Mutating an antibody Fv against the molybdopterin synthase sulfur carrier subunit

The target is the molybdopterin synthase sulfur carrier subunit from Planctomycetia: MTLTVLLFARAKELVQRDAVSVILPPSATVGDLRSRLAAEFPQLSSLLGVCVIAVNHDFADDSRGLLPSDEIAVIPPVSGG

The starting antibody Fv is: VH: QVQLQESGPGLVKPSETLSLTCTVSGFISIYDRFHWVRQAPGKGLEWLGVIEVDGDTDYNTPFTSRLTISVDTSKNQFSLKLSSVTAADTAVYYCARTFSLSLSHWGQGTLVTVSS VL: EIVLTQSPDFQSVTPKEKVTITCRASQSVETSLHWYQQKPDQSPKLLIKHATTLASGIPSRFSGSGSGTDFTLTINSLEAEDAATYYCQQSYGTVSTFGQGTKLEIK

The two are predicted to dock like this:
């Protein structure tokens, strides 16, 4: 399945895109997505460990299953530190 | 249901600053993006820029020196300021919302005329 | 800047005909290409998102195809209400652009 993943803040800056597309098996989870994004976009790999993944406007843990119709966002920490 | 409404003066004098506000009814998430798009009479659509709820912006290249987009989440509003306007800036101005890259929600548009 | 070039600029069409409109990007935008319909004195309306996905509430006679640099919007059996101007939009980078538009009129 092809998933569109919205990128915000530092993730958007590192990739220079507002969103990316990734292909995952039909039963993939948020954890699988996080791993695929780190592999396809190495510049994101360290940041992804501290990002929250939102699915349909809700924060999701890595066990959450994904569907092709899902709206997915990578949300880095909002505060600098 | 998300609805968008543009407001602001319909007439602006040359060399002044065009200022518009988009009021968003309904829920705003921190993952929303808000766009401004304009259309000169009889012409095509021109993308101006986008703002995220945290204030991060990206502007179309010709406008980087004149355009400011801002957001006020306490009022569910985002705004456009375009400085040093000329007759070429006469257009219908639209605000639009998406949290995906497609512009699925548009305001009705407001005509701004730049004239002496 | 990614330039989108639509073809044709204008087409006079007969109801029930199949209509195709093309959009060519100056560089690959993958599938980050969207189509909009705009009728006179109205706001644009999203038709197709992500090159091929029909937007909610859009009739199935509309379809999109393509990836990379070459994209097509198809209206399989034109209806009179489809007379409008159609725009493609790319959202590949952080700066978006629109095509110049394609106006369809009914003969």
């Amino acid at each position: 399945m092809t998933l569109t993943v919205l990128l915000f803040a530092r993730a958007k800056e590192l990739v220079q895109r507002d969103a990316v597309s990734v292909i995952l098996p039909p039963s993939a989870t948020v954890g699988d997505l996080r791993s695929r994004l780190a592999a396809e976009f190495p510049q994101l790999s360290s940041l992804l460990g501290v990002c929250v993944i939102a699915v349909n406007h809700d924060f999701a843990d890595d066990s959450r299953g994904l569907l092709p119709s899902d709206e997915i966002a990578v949300i880095p920490p909002v505060s600098g530190g | 249901q998300v609805q968008l409404q543009e407001s602001g003066p319909g007439l602006v004098k040359p060399s002044e600053t065009l200022s518009l506000t988009c009021t968003v009814s309904g829920f705003i998430s921190i993952y929303d993006r808000f766009h401004w798009v304009r259309q000169a009479p009889g012409k095509g659509l021109e993308w101006l820029g986008v703002i995220e709820v945290d204030g991060d912006t990206d502007y179309n290249t010709p406008f980087t020196s004149r355009l400011t987009i801002s957001v006020d989440t306490s009022k569910n509003q985002f705004s456009l300021k375009l400085s040093s306007v000329t007759a070429a800036d006469t257009a219908v101005y639209y605000c639009a919302r998406t949290f995906s890259l497609s512009l699925s929600h548009w305001g009705q548009g407001t005509l701004v005329t730049v004239s002496s | 800047e990614i330039v989108l070039t639509q073809s044709p600029d204008f087409q006079s069409v007969t109801p029930k005909e199949k209509v195709t409109i093309t959009c060519r990007a100056s560089q690959s935008v993958e599938t980050s290409l969207h189509w909009y319909q705009q009728k006179p004195d109205q706001s644009p309306k999203l038709l197709i998102k992500h090159a091929t996905t029909l937007a909610s509430g859009i009739p199935s006679r509309f379809s999109g195809s393509g990836s990379g640099t070459d994209f097509t919007l198809t209206i399989n059996s034109l209806e009179a209400e489809d007379a409008a101007t159609y725009y493609c939009q790319q959202s590949y980078g952080t700066v978006s652009t629109f095509g110049q538009g394609t106006k369809l009129e009914i003969k």

Residues are numbered sequentially along each chain, without an antibody numbering scheme. Antibody residues carry VH or VL, and residues without a chain label belong to the target.

On one side of the site, a charged stretch runs from K12 and E13 in a helix to Q16, R17 and D18 in a loop, facing CDR-H2 and the VL loops. On the other, CDR-H1 meets loop residues F8 and H57 and strand residues A54 and I75. CDR-H3 reaches H57 and the strand surface around L6 and A19.

All structures and binding effects here are model predictions, and experiments might show otherwise. Each mutant is compared with its parent, the best design so far, and its mutations carry forward only if it is favored.

The first mutation, VL T94N, replaces a CDR-L3 threonine that rests against K12, Q16 and R17. It is disfavored by the calculation. The mutant has no reliably predicted pose, but asparagine is more polar and lacks threonine's methyl group, so it may pack less well along these long side chains.

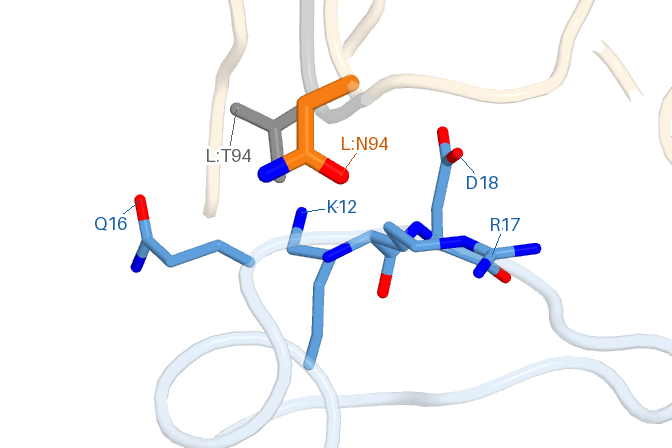
VL T94N is shown with the old side chain in gray, the new one in orange, and target K12, Q16, R17 and D18 in blue. Throughout, dashed lines are the polar contacts of just the one model drawn; only those that persist from model to model count as bonds in the text.

VH F99W and VL Y92D come together. The CDR-H3 phenylalanine touches H57 and E71, while the CDR-L3 tyrosine lies against R17. The calculation disfavors the pair and leaves its placement uncertain. Aspartate could attract R17 but gives up a broad ring, and tryptophan needs extra room, so either could be responsible.

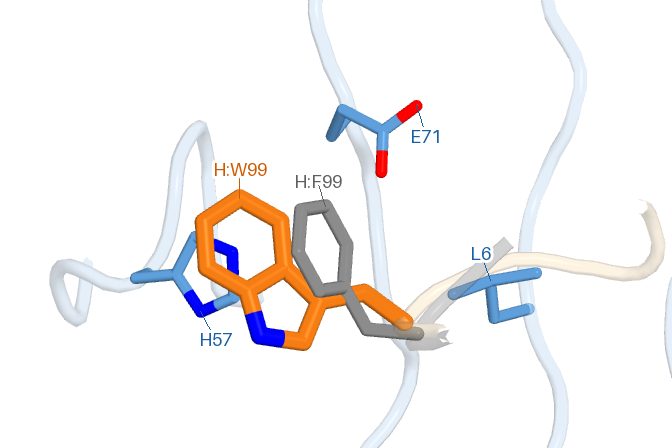
VH F99W, laid onto the parent's pose, is shown with target L6, H57 and E71.

VL T94S shortens the threonine beside K12, Q16 and R17 while keeping its hydroxyl. This mutant is disfavored, and its contacts cannot be assigned with confidence. Since serine lacks only the methyl group, nonpolar packing probably matters here.

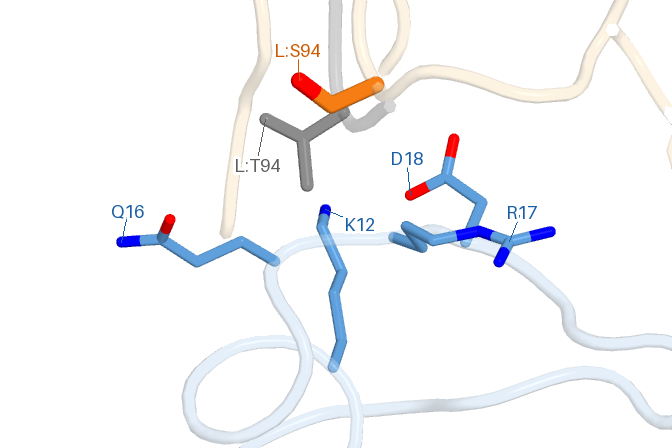
VL T94S is shown with target K12, Q16, R17 and D18.

VH R33S removes a CDR-H1 arginine that hydrogen bonds to the backbone of L7 and D18 and leans on F8 and D18. The change is disfavored by the calculation. No dependable structure emerges, though serine is presumably too short to span those backbone groups.

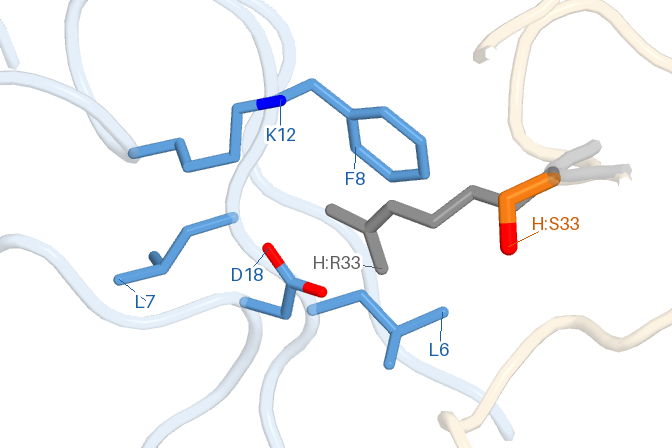
VH R33S, laid onto the parent's pose, is shown with target L7, F8 and D18.

VH Y31T puts a small residue in place of a CDR-H1 ring that covers F8, A54, H57 and I75. The calculation favors it, and it becomes the parent. Threonine keeps the F8 contact, touches A73 and hydrogen bonds to H57, while VH S29 now meets H57 too. The smaller side chain may let the loop settle closer, with a hydroxyl suitably placed for the histidine.

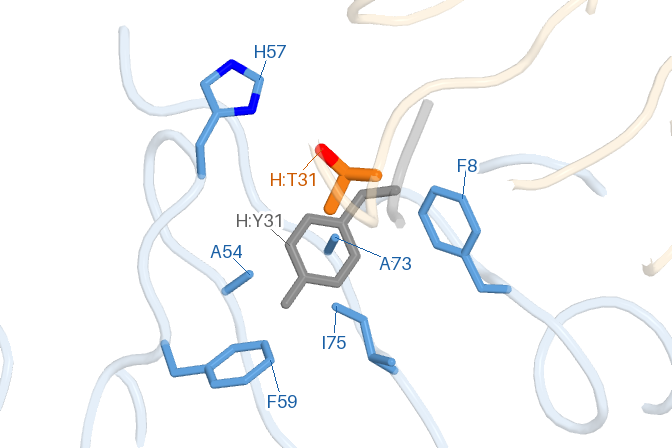
VH Y31T is shown among target F8, A54, H57, A73 and I75.

The next mutant combines VH E52L with VL Y92R. The CDR-H2 glutamate touches F8 and forms a salt bridge with K12, and the tyrosine both lies against R17 and hydrogen bonds to it. This combination is strongly disfavored, with no trustworthy pose. Removing an acid near K12 and adding a positive charge near R17 could each spoil the charge match.

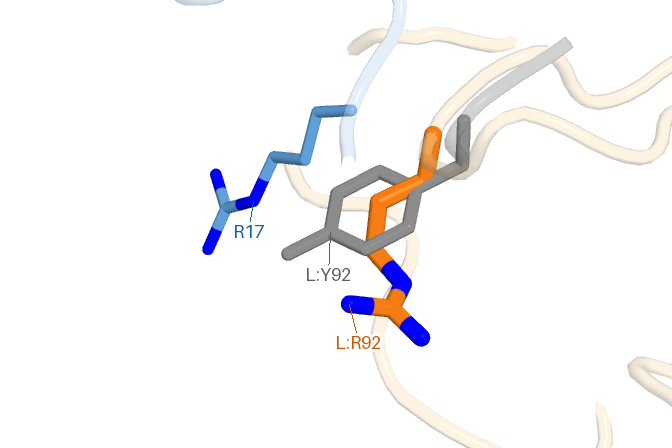
VL Y92R is shown beside target R17.

VH R33W exchanges the arginine that holds the L7 and D18 backbone for a bulky aromatic. The calculation strongly disfavors the exchange. The pose is unresolved, but a rigid indole with a single hydrogen bond donor seems a poor substitute for arginine's flexible reach and several donors.

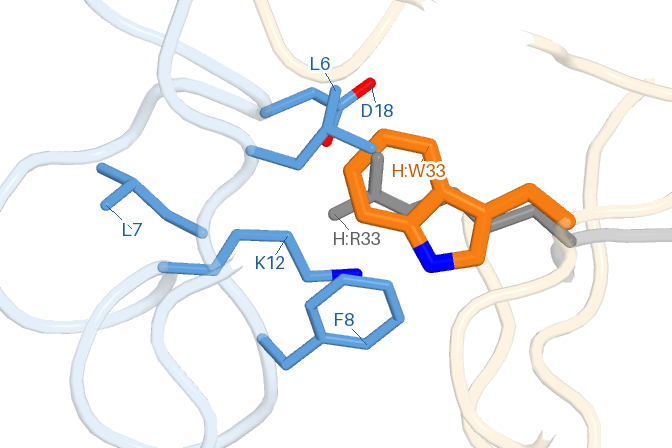
VH R33W is shown with target L7, F8 and D18.

VL S32F enlarges a CDR-L1 serine that has no consistent contact with the target. The mutation is favored by the calculation and carries forward. Phenylalanine reaches A19 and V20, probably burying nonpolar strand surface that serine leaves uncovered.

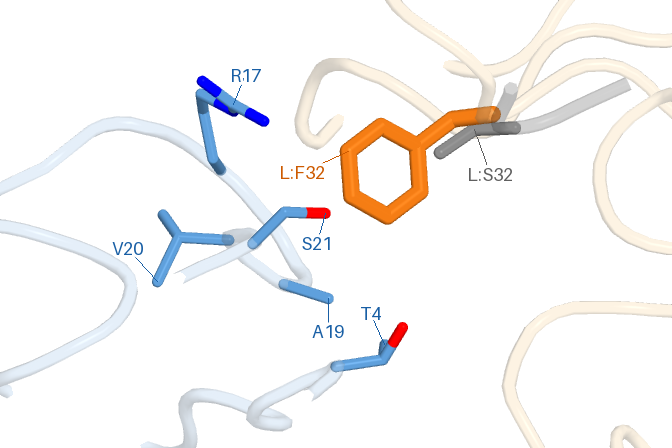
VL S32F is shown with target A19, V20 and S21.

VH I30F and VH F99R alter a CDR-H1 isoleucine that touches I75 and a phenylalanine that now only grazes H57 and E71. Favored by the calculation, this double mutant becomes the parent. The new ring spreads over A54, H57, F59 and I75, and the arginine lies against H57, although VH E52 now sits near the like-charged D18. Either new contact could explain the gain, and this mutant alone cannot separate them.

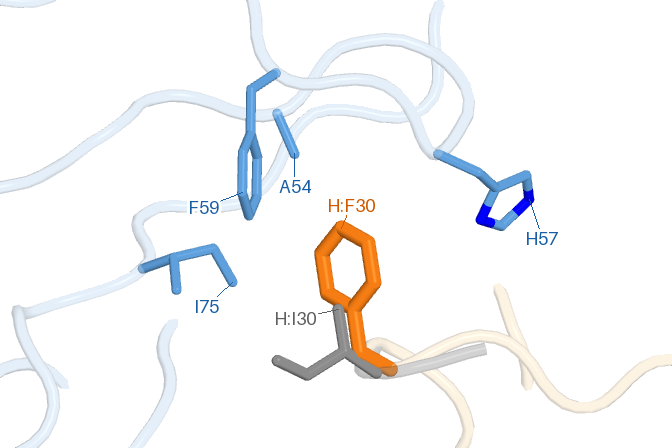
VH I30F is shown with target A54, H57, F59 and I75.

VL F32W expands the ring that sits on A19 and V20. The calculation disfavors it. Tryptophan keeps both contacts and adds T4, so the contacts do not explain the result; perhaps the larger ring fits less comfortably.

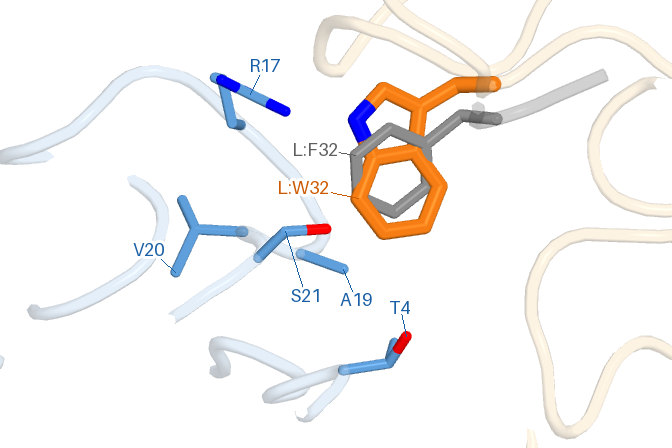
VL F32W is shown with target T4, A19 and V20.

VH F30I restores isoleucine where phenylalanine spans A54, H57, F59 and I75. The calculation is about indifferent, so the parent keeps phenylalanine. Isoleucine touches only I75, while VH E52 leaves D18 and hydrogen bonds to the A9 backbone. Because the ring can go at no clear cost, VH F99R probably supplies most of the earlier pair's gain.

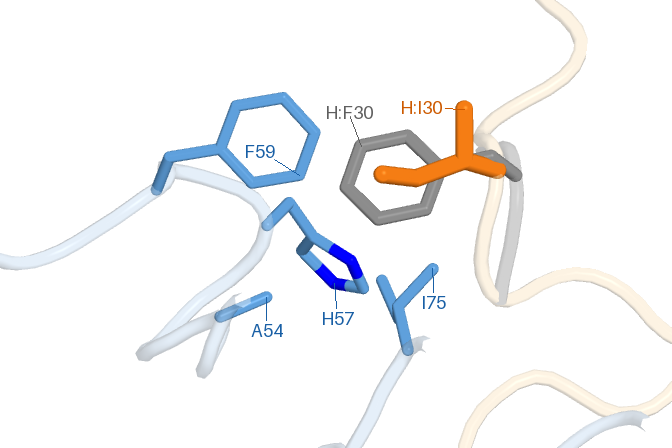
VH F30I is shown with target A54, H57, F59 and I75.

VH T31L is paired with VH D58S. The threonine touches F8 and hydrogen bonds to H57, while the CDR-H2 aspartate forms a salt bridge with K12 but lies near D18. The outcome is neutral, and the parent stays. Leucine contacts F8 and H57 without the hydrogen bond, serine only brushes K12, and VH S29 loses its hold on H57. New contacts from VH E52 to K12 and the A9 backbone may offset these losses.

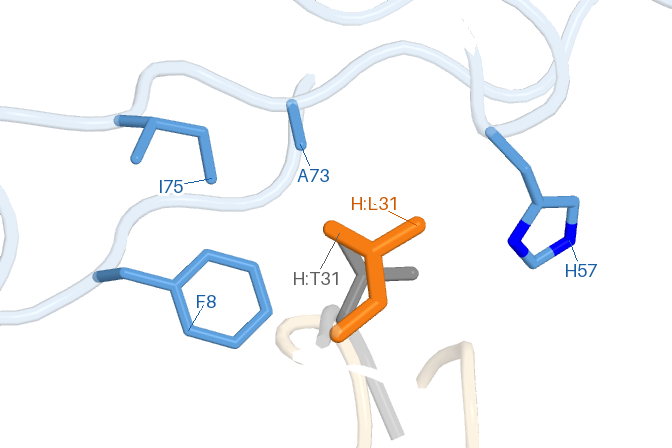
VH T31L is shown with target F8, H57, A73 and I75.

VH D58E lengthens the same acid between K12 and D18. It is neither favored nor disfavored, and is not kept. Glutamate makes no lasting target contact, which suggests that this salt bridge adds little, perhaps because repulsion from D18 cancels it or other CDR-H2 acids already serve K12.

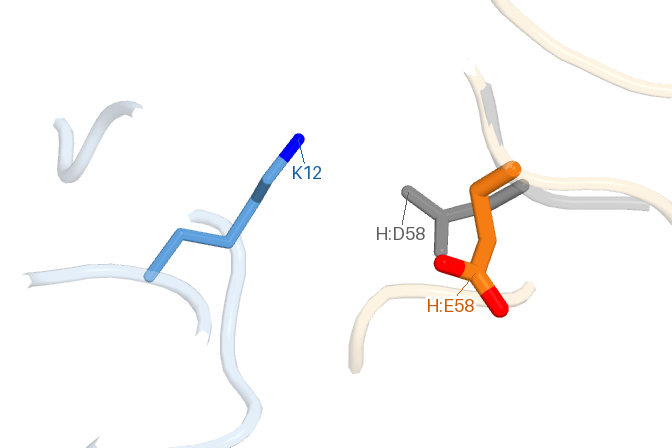
VH D58E is shown beside target K12.

VH L101N and VL T94K replace a CDR-H3 leucine on L6 and A19 and the threonine against K12, Q16 and R17. The calculation favors the pair, making it the new parent. Asparagine keeps A19 and hydrogen bonds to D18. Lysine retains the threonine's partners and adds a salt bridge with E13, its long carbon chain plausibly supplying packing that serine and asparagine at this position cannot.

Elsewhere, VH T31 regains A73 and VL H50 meets T4. VH E52 and VH D58 are no longer close to D18, though the latter approaches another acid, E13. The gain may reflect a better match to the target's acidic residues, but neither mutation can be credited alone.

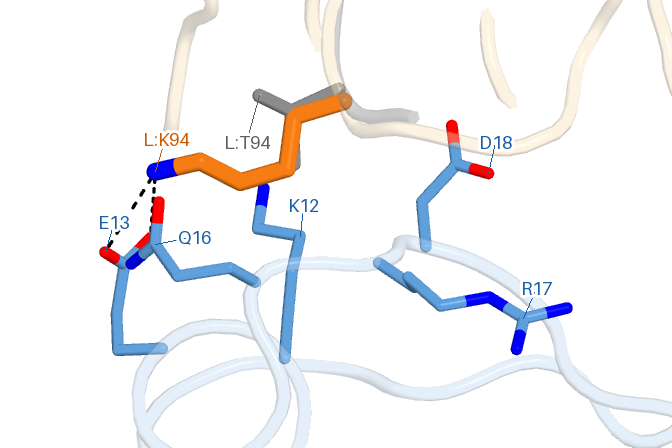
VL T94K is shown with target K12, E13, Q16 and R17.

VL F32Y adds a hydroxyl to the ring that now covers A19, V20 and S21. This is disfavored by the calculation. Tyrosine keeps that packing and hydrogen bonds to the S21 side chain and the backbone of V20 and S21, while VL H50 loses T4. The new bonds may not repay the cost of taking the hydroxyl out of water and disturbing a neighbor.

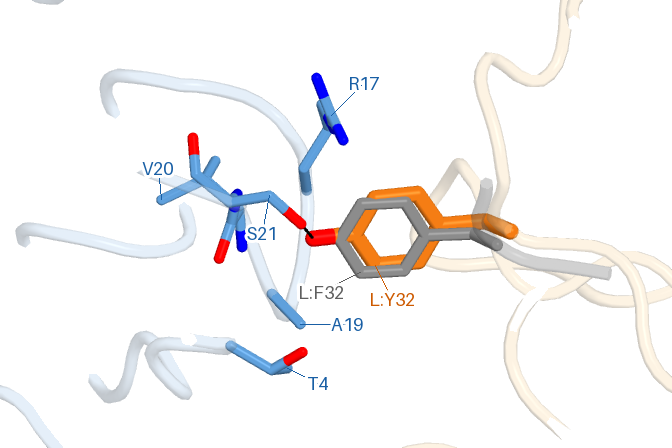
VL F32Y is shown with target T4, A19, V20 and S21.

VH R33K and VH E52W change two residues that touch F8: the arginine bonded to the L7 and D18 backbone, and the glutamate paired with K12. The mutant is heavily disfavored. Lysine forms a salt bridge with D18 but makes neither backbone bond. Tryptophan lies against F8, K12 and D18, and K12 loses its salt bridges to both VH E52 and VH D58. The new contacts apparently cannot replace this polar network, though each mutation's share is unknown.

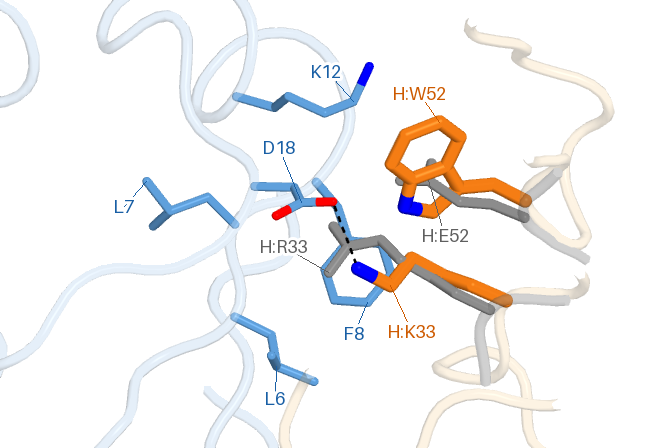
VH E52W and VH R33K are shown with target L7, F8, K12 and D18.

VL F32L swaps the ring on A19, V20 and S21 for a branched aliphatic side chain. The calculation disfavors the swap. Leucine only skims these residues, along with T4 and R17, and VH R33 ends up near the like-charged K12. Hydrophobicity alone seems insufficient without phenylalanine's reach and flat face.

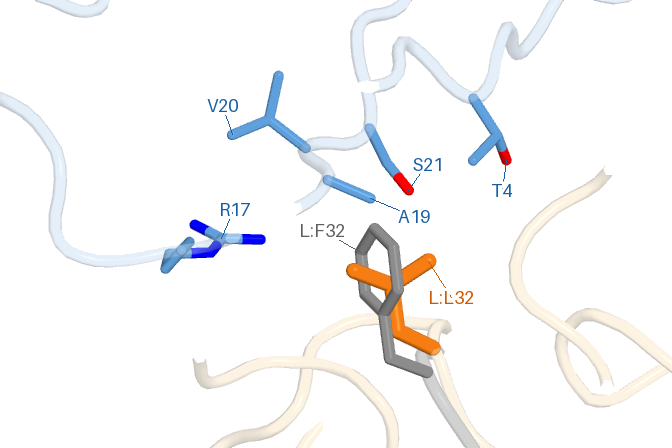
VL F32L is shown with target T4, R17, A19, V20 and S21.

VH F27L and VH R33Y replace a CDR-H1 phenylalanine touching H57 and the arginine that engages L7, F8 and D18. Together they are strongly disfavored by the calculation. Leucine loses H57, yet tyrosine still bonds to the L7 and D18 backbone and contacts L6, F8 and D18, and VH E52 gains a bond to the A9 backbone. Losing the positive charge beside D18 may be costly, as may losing the ring on H57.

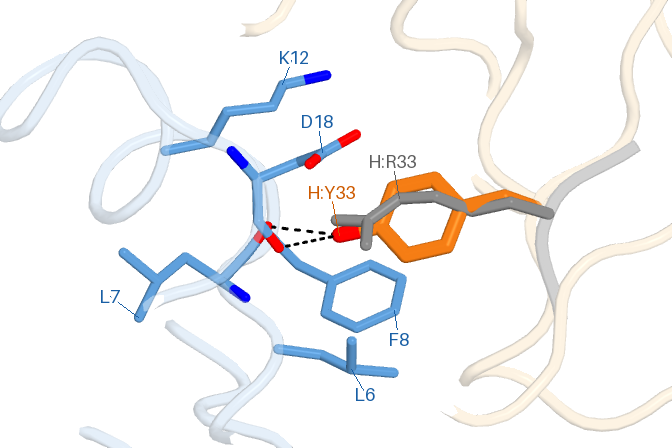
VH R33Y is shown with target L6, L7, F8 and D18.

The best design overall carries VH I30F, Y31T, F99R and L101N with VL S32F and T94K. The calculation strongly favors it over the starting Fv and predicts its interface with confidence.

Its sequence is: VH: QVQLQESGPGLVKPSETLSLTCTVSGFISFTDRFHWVRQAPGKGLEWLGVIEVDGDTDYNTPFTSRLTISVDTSKNQFSLKLSSVTAADTAVYYCARTRSNSLSHWGQGTLVTVSS VL: EIVLTQSPDFQSVTPKEKVTITCRASQSVETFLHWYQQKPDQSPKLLIKHATTLASGIPSRFSGSGSGTDFTLTINSLEAEDAATYYCQQSYGKVSTFGQGTKLEIK

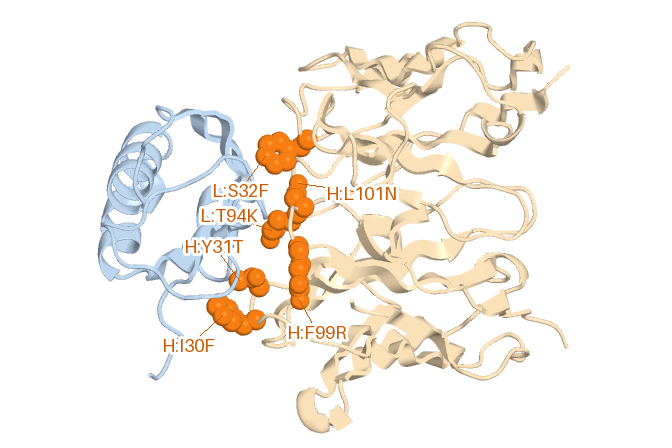
The final complex is shown with the target in pale blue, the antibody in pale orange, and side chains that differ from the start as orange spheres.

Against this target, the predictions favor a polar center with arginine at VH 33, bonded to the backbone of L7 and D18, and CDR-H2 acids facing K12. Every mutant lacking that arginine is disfavored. VH E52 and, beside R17, VL Y92 also look worth keeping, although the evidence comes only from double mutants. VH D58 appears more tolerant.

Around this center, the predictions favor phenylalanine at VL 32 on the strand from A19 to S21, over smaller, larger or hydroxyl-bearing alternatives. Near H57 they favor a small hydrogen-bonding threonine over tyrosine at VH 31, and probably arginine at VH 99, while VH 30 accepts either isoleucine or phenylalanine. Lysine at VL 94 and asparagine at VH 101 are favored together, facing E13 and D18. For predicted affinity, avoid serine or asparagine at VL 94, avoid trading the central charged residues for hydrophobic bulk, and do not assume that added contacts mean a better fit.